Side-chain swaps in a minibinder designed against MraZ

The target was the transcriptional regulator MraZ from Acidimicrobiia, possibly a single domain of it. Its site spanned helices, strands and loops, combining a nonpolar patch with many acidic side chains and several arginines.

Target sequence: MAYFVGTHERQLDDKGRLALPVSFRTHLGDRCYLVHGENNCVRVVRAEDFEAMADELKERVKRGEVSKQYQRVIAANAAPAEFDRQGRVKVDDKLRQYAGLMPESKVFVIGNLDDIEIWSPERFERVTELGTTEIAGTL

Starting 63-residue minibinder: SVRFDDLTPAERRRRVAEALRRQRPKSKSEVLSVIERTLARLGAAPSFVINYYAMWRRAARRQ

Co-folded model of the target and the binder:
Amino acid sequence: MAYFVGTHERQLDDKGRLALPVSFRTHLGDRCYLVHGENNCVRVVRAEDFEAMADELKERVKRGEVSKQYQRVIAANAAPAEFDRQGRVKVDDKLRQYAGLMPESKVFVIGNLDDIEIWSPERFERVTELGTTEIAGTL
Amino acid sequence: SVRFDDLTPAERRRRVAEALRRQRPKSKSEVLSVIERTLARLGAAPSFVINYYAMWRRAARRQ
């Protein structure tokens, strides 16, 4: 199984698009979903994972196990995305506001093993410092 | 009570993984339910459920 790894510096364009590394796009396939990431980043989720969850969610609503309101919250906070001919994905305005990503700014595209994250550099450096402290405290 | 935002990513993953081990869900629907309840107890946004369901799916392939 291939993993997403590494830190890749990219630039958002004036329309909020950014190119993903070729290897990342190859492993994602043609479609993906952008969602709220923990600690205010954007997560890029494989389409098969999101759609498998969505299928289960729809069945649970039909069985009365969760509400339609819950389903609406999940669906409203996800954005389907496709890569353009230049290998770029658009990060919509709501996601950019959530993640603190400014137009034409530098962003970090991070492989996080099973998925991809898009960070403002400042926020990523803060999370990296916490992770380093956690490892040191464990060892 | 412990808040989601005060936990590190590793601690969040450990709590979800422990809940799954303890509750031994028998279906995809039950897995989703365990994740949902765990996140709710931690005060996490419901939209984060996909992050842990995707993690579970990938881990399940390795077993």

All structures and effects on binding were computed rather than measured. Each design was made from, and compared with, the best one so far, called the template. Target residues are labelled as such; all others belong to the binder.

1. The first design combined T8→Y, P9→R, S47→N and F48→Q. Loop residue T8 had hydrogen-bonded to target E134, and P9 had grazed target N39; in helix 3, S47 had rested on target N77 and F48 on target H36, G37 and E38. With these swaps applied, predicted binding was greatly reduced. No reliable pose emerged, and no single swap could be blamed.

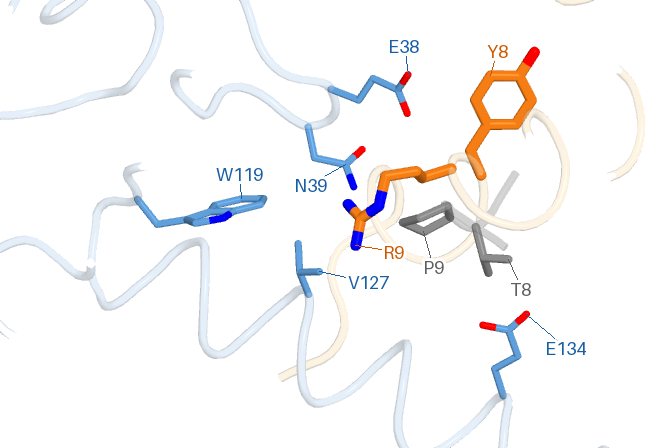
T8→Y and P9→R on the template's pose near target E38, N39 and E134, with old side chains gray, new ones orange and target residues blue. The close-ups each come from a single predicted structure, whose polar contacts are dashed; only those that persist from model to model count as bonds in the text.

2. A54→N replaced a helix 3 alanine that lay against target D49. The variant's predicted affinity was far lower than the template's. The binder could not be placed with confidence; perhaps a polar amide was poorly accommodated so close to the target surface.

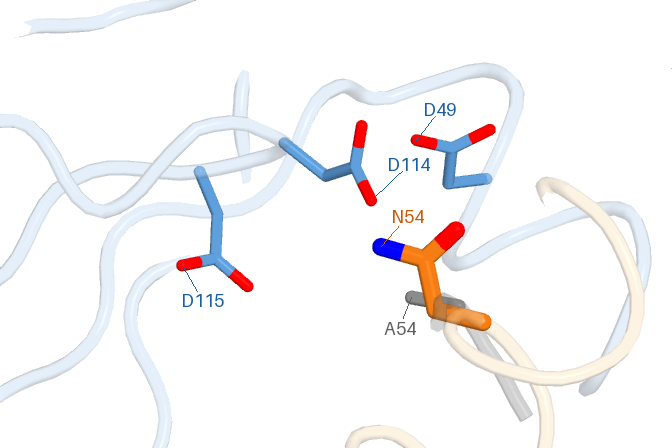
A54→N near target D49, D114 and D115.

3. R58→K changed a helix 3 arginine that formed salt bridges with target E48 and D49 and touched target D114 and the like-charged target R46. The swap weakened modelled binding. Lysine contacted target D114 and hydrogen-bonded to its backbone but made neither bridge, suggesting that charge alone could not replace arginine's reach and broad guanidinium group.

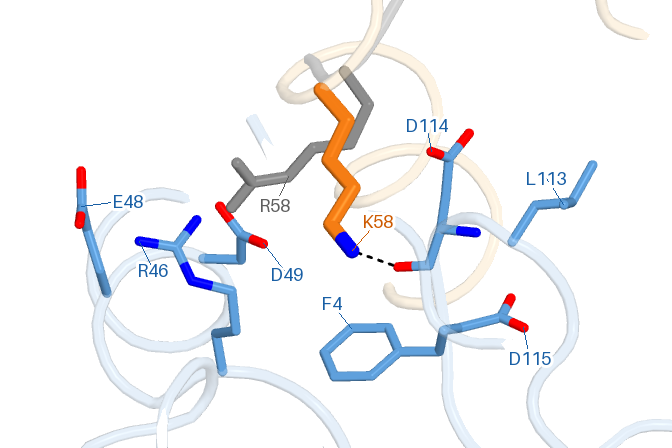
R58→K near target R46, E48, D49 and D114.

4. S47→T added a methyl group to the helix 3 serine beside target N77. The predicted verdict on binding was favorable, and this design became the template. T47 lay against target H36; elsewhere, L32 reached target L57 and P46 reached target V73, while E36 lost its hydrogen bond to target Y70. The methyl probably improved the fit while preserving a hydroxyl.

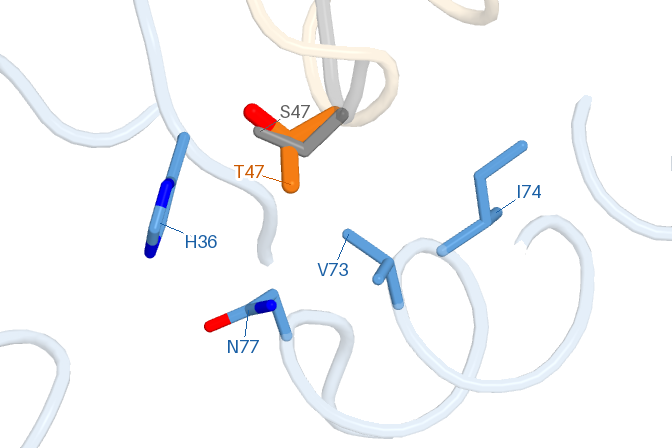
S47→T near target H36, V73 and N77.

5. S29→H replaced a helix 2 serine hydrogen-bonded to target R63. With histidine in place, computed binding was reduced. H29 leaned on target R60 and R63 and hydrogen-bonded to target E65, and L32 gained contact with target R60. These additions did not explain the decline, although the serine's lost hydrogen bond may have mattered.

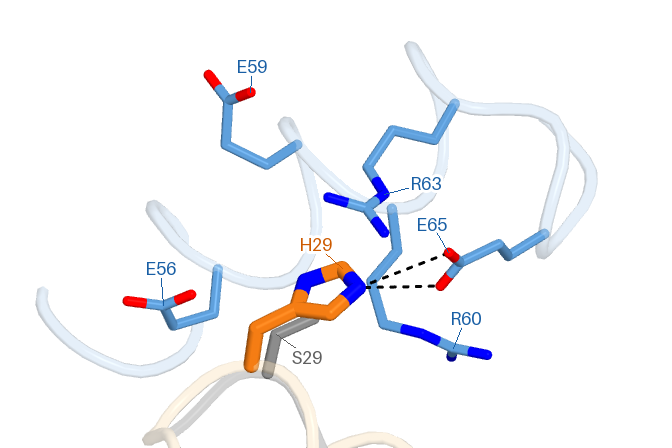
S29→H near target R60, R63 and E65.

6. R58→K was repeated on the template carrying T47, where arginine still bridged target E48 and D49. Predicted affinity was lower than the template's. Lysine touched target M1 and D114 and bonded to the latter's backbone, again pointing to the missing salt bridges as the likely cost.

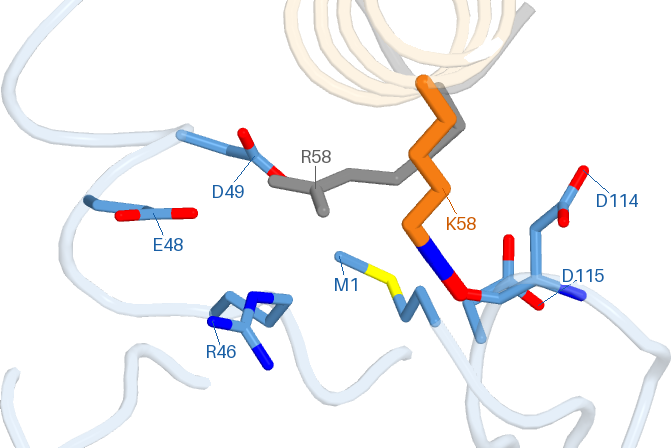
R58→K near target M1, E48, D49 and D114.

7. P46→V altered the start of helix 3, where proline nestled against target Y70, V73 and I74. The swap sharply weakened predicted binding and left no dependable pose. Since valine is also nonpolar, proline's ring shape or its restraint of the backbone was probably what counted.

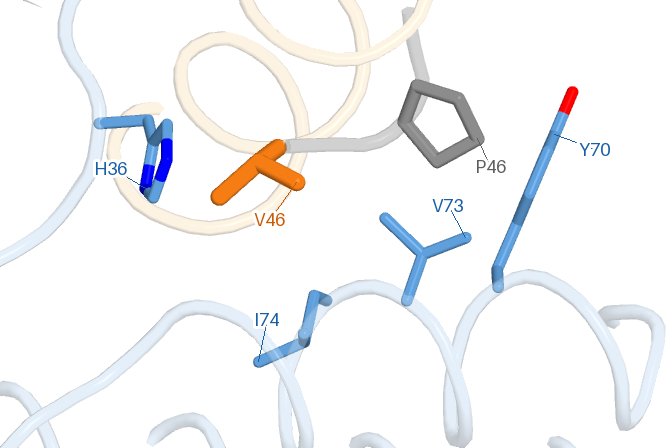
P46→V near target Y70, V73 and I74.

8. A10→I, F48→Y, N51→V and R57→K were made together. In helix 1, A10 had only brushed target E134. In helix 3, F48 had covered target H36 through E38, N51 had hydrogen-bonded to target R43 and the target H36 backbone, and R57 had paired with target D49. The computed verdict was strongly unfavorable, with no trustworthy pose. Valine cannot make asparagine's side-chain hydrogen bonds, a plausible cause that this design did not isolate.

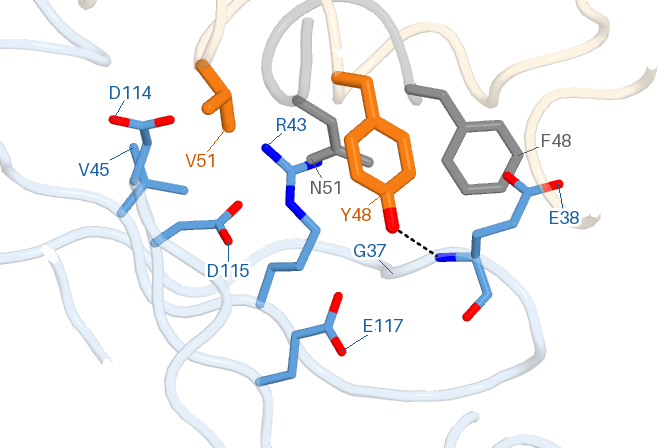
F48→Y and N51→V near target G37, E38 and R43.

9. V49→G removed a helix 3 side chain in marginal contact with target M53 and Y70. With glycine there, expected binding was greatly reduced, and the pose was uncertain. Such light contacts hardly explained the loss; glycine may instead have destabilized the helix or the binder's own core.

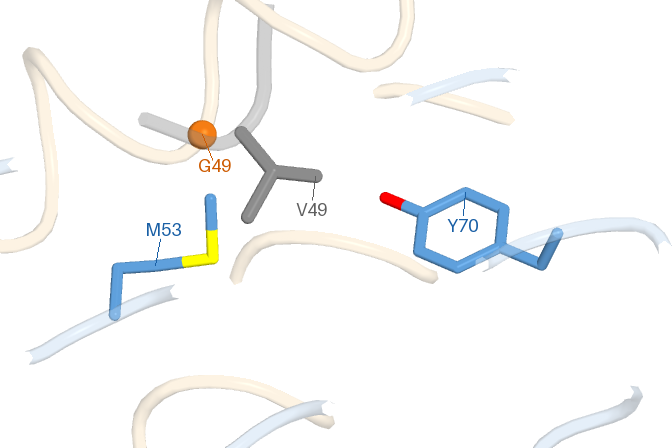
V49→G near target M53 and Y70.

10. N51→D, R57→M, R58→T and R62→L all fell in helix 3. N51 had bonded to target H36 and R43, while the arginines had between them formed salt bridges with target E48, D49 and D114. Modelled affinity was far lower than the template's. D51 paired with target R43 but sat near acidic target E38 and D115. M57, T58 and L62 still touched the target without salt bridges, and T47 and F48 lost contact with target H36. Although R61 gained a bridge to target D49, the more negative helix probably suited this acidic surface poorly.

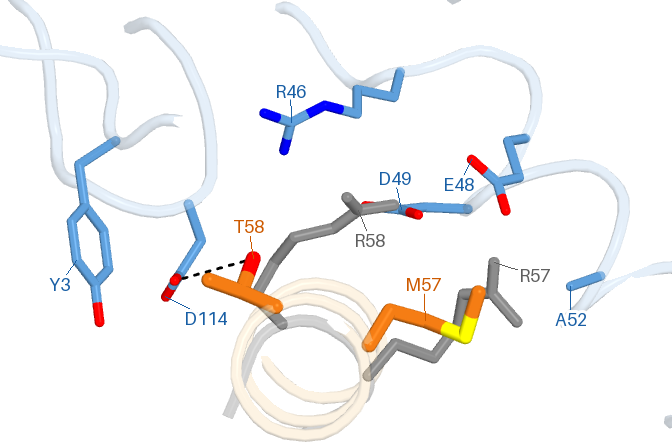
R58→T and R57→M near target E48, D49, A52 and D114.

11. R57→H changed the arginine that formed a salt bridge with target D49 and lay along target A52. This swap greatly weakened predicted binding. Histidine still touched target A52 but offered target D49 only a hydrogen bond, and P46 lost contact with target V73. A short, mostly neutral ring apparently could not replace the ion pair.

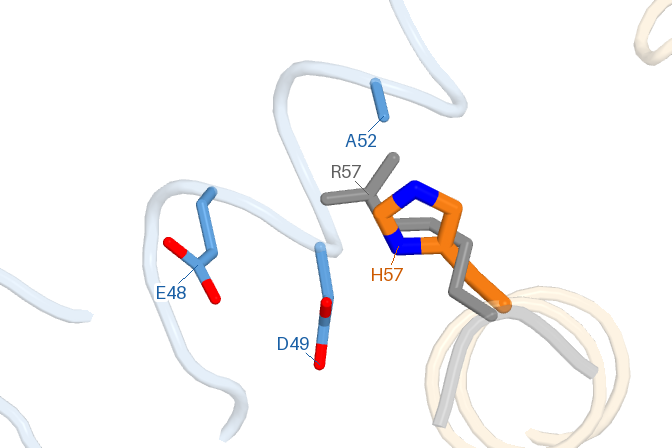
R57→H near target E48, D49 and A52.

12. F48→L exchanged the aromatic ring over target H36, G37 and E38 for a smaller aliphatic group. The predicted verdict was favorable, and L48 joined T47 in the template. Leucine touched only target H36 and G37, while hydrogen bonds appeared from R12 to target N39, the S29 backbone to target E56, and E36 to target Y70. P46 lost contact with target V73, but less bulk over the strand may have let the binder settle better overall.

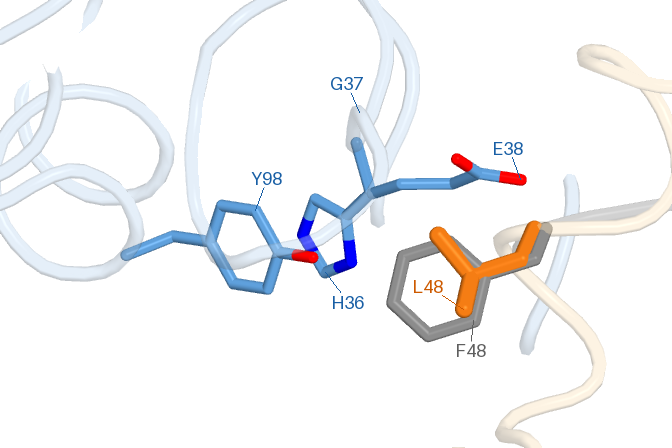
F48→L near target H36, G37 and E38.

13. Y53→F removed the hydroxyl from a helix 3 ring resting on target A52 and M53. With this swap applied, predicted binding was roughly maintained, and the template was left unchanged. Phenylalanine kept the same partners, suggesting that the hydroxyl contributed little.

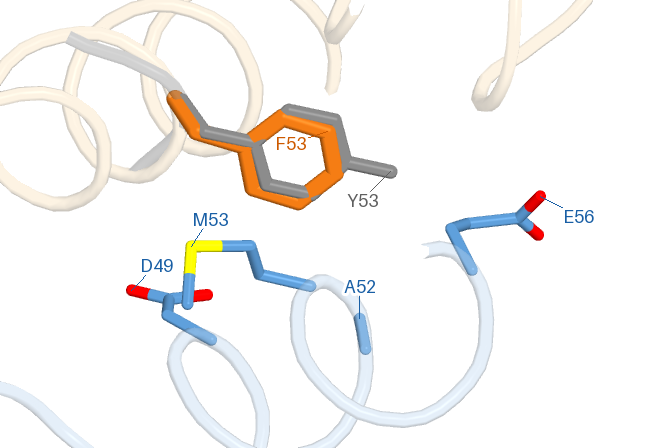
Y53→F near target A52 and M53.

14. R12→M, K28→D, S29→P and A54→W spanned all three helices. R12 had engaged target E38 and N39, K28 had touched target E56, S29 had hydrogen-bonded to target E56 and R63, and A54 had adjoined target D49. Computed affinity was far lower than the template's, and no reliable pose was found. A lost salt bridge, charge repulsion, a distorted helix and crowding by tryptophan were all possible causes.

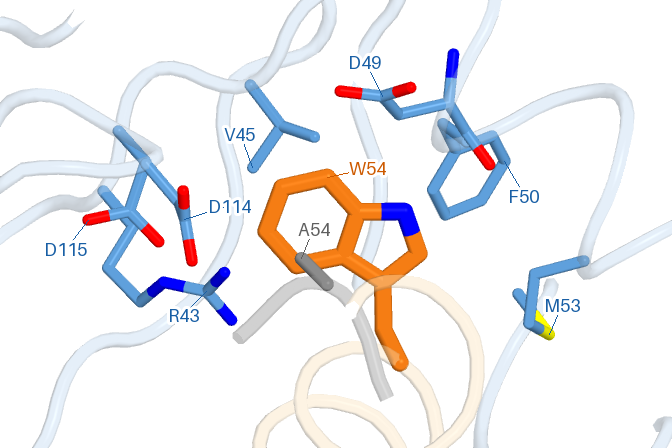
A54→W near target V45, D49, F50 and M53.

15. T38→V, A45→P, Y53→F and A54→V were combined. T38 in helix 2 and A45 in the following loop had lacked persistent target contacts; Y53 had touched target A52 and M53, and A54 target D49. Together the swaps strengthened predicted binding, and all four entered the template. V54 now met target V45, F53 kept the ring's partners, and V38 and P45 made no lasting contact. Elsewhere, L32 traded target L57 for target R60, and F4 left target E38. The new nonpolar contact at position 54 was a plausible contributor, given that Y53→F alone had been neutral, but V38 or P45 could also have helped by steadying the fold.

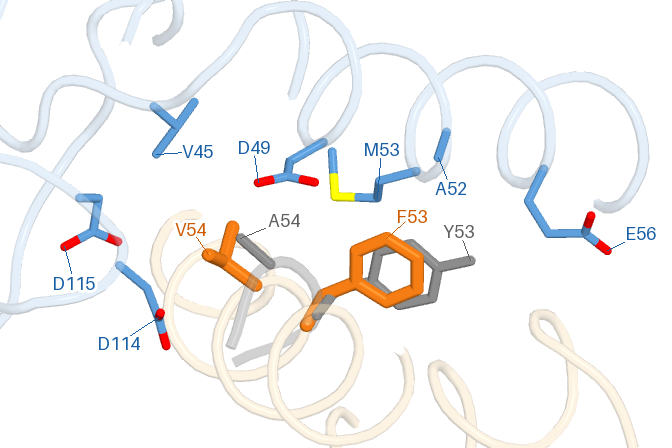
Y53→F and A54→V near target V45, D49, A52 and M53.

16. P9→N, R12→N, L32→N and V54→R were introduced together. In helix 1, P9 had skimmed target E38 and N39, with which R12 formed a salt bridge and a hydrogen bond, respectively. L32 in helix 2 had lain against target M53, E56 and R60, and V54 against target V45. The modelled verdict was strongly unfavorable, and the binder's placement was unresolved. Making two nonpolar contacts polar while removing a salt bridge probably hurt, though the effects could not be separated.

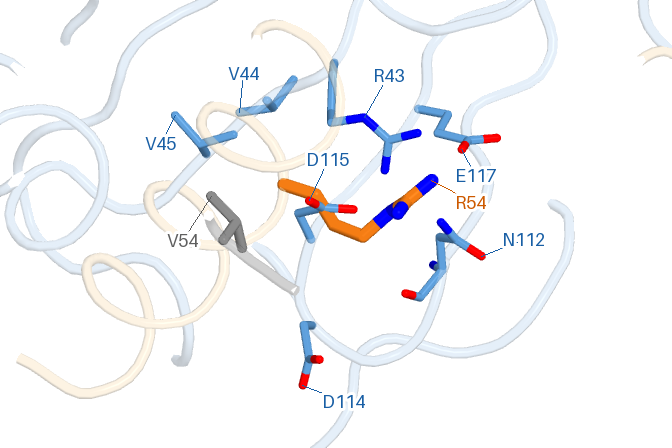
V54→R on the template's pose near target R43, V45, D114 and D115.

Design 15 was the best overall, with predicted binding far better than that of the starting design. It carried T38→V, A45→P, S47→T, F48→L, Y53→F and A54→V.

Final sequence: SVRFDDLTPAERRRRVAEALRRQRPKSKSEVLSVIERVLARLGAPPTLVINYFVMWRRAARRQ

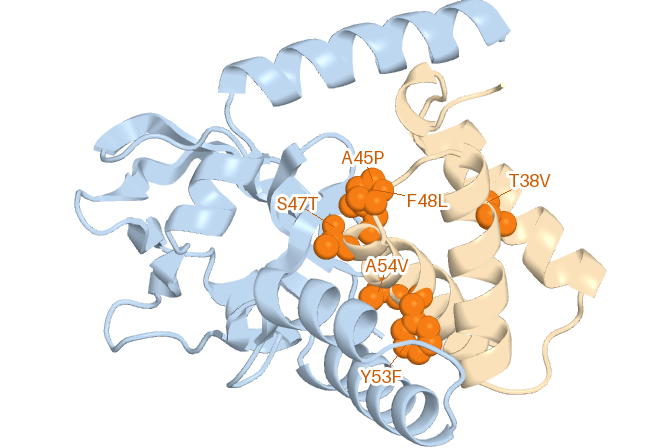
The final complex, with the target pale blue, the binder pale orange and side chains differing from the start as orange spheres.

The predictions favored an interface carried by helix 3. Its early turns did best with proline at 46 against target Y70, threonine at 47 and leucine at 48 against target H36, and valine rather than glycine at 49. In the middle, I50, never varied, sat on target V35, F50 and M53, while N51 and Y52 hydrogen-bonded to target R43 and E38, respectively. Position 53 accepted tyrosine or phenylalanine, and 54 appeared to prefer a small nonpolar side chain facing target V45. The far end favored arginines at 57 and 58 for target E48 and D49, with R62 pairing with target D114. R12, a serine at 29, L32 and E36 supplied flanking contacts. The predictions argued against shortening the helix 3 arginines or removing their charge, against histidine at 29, and against polar or, less certainly, bulky residues at 54.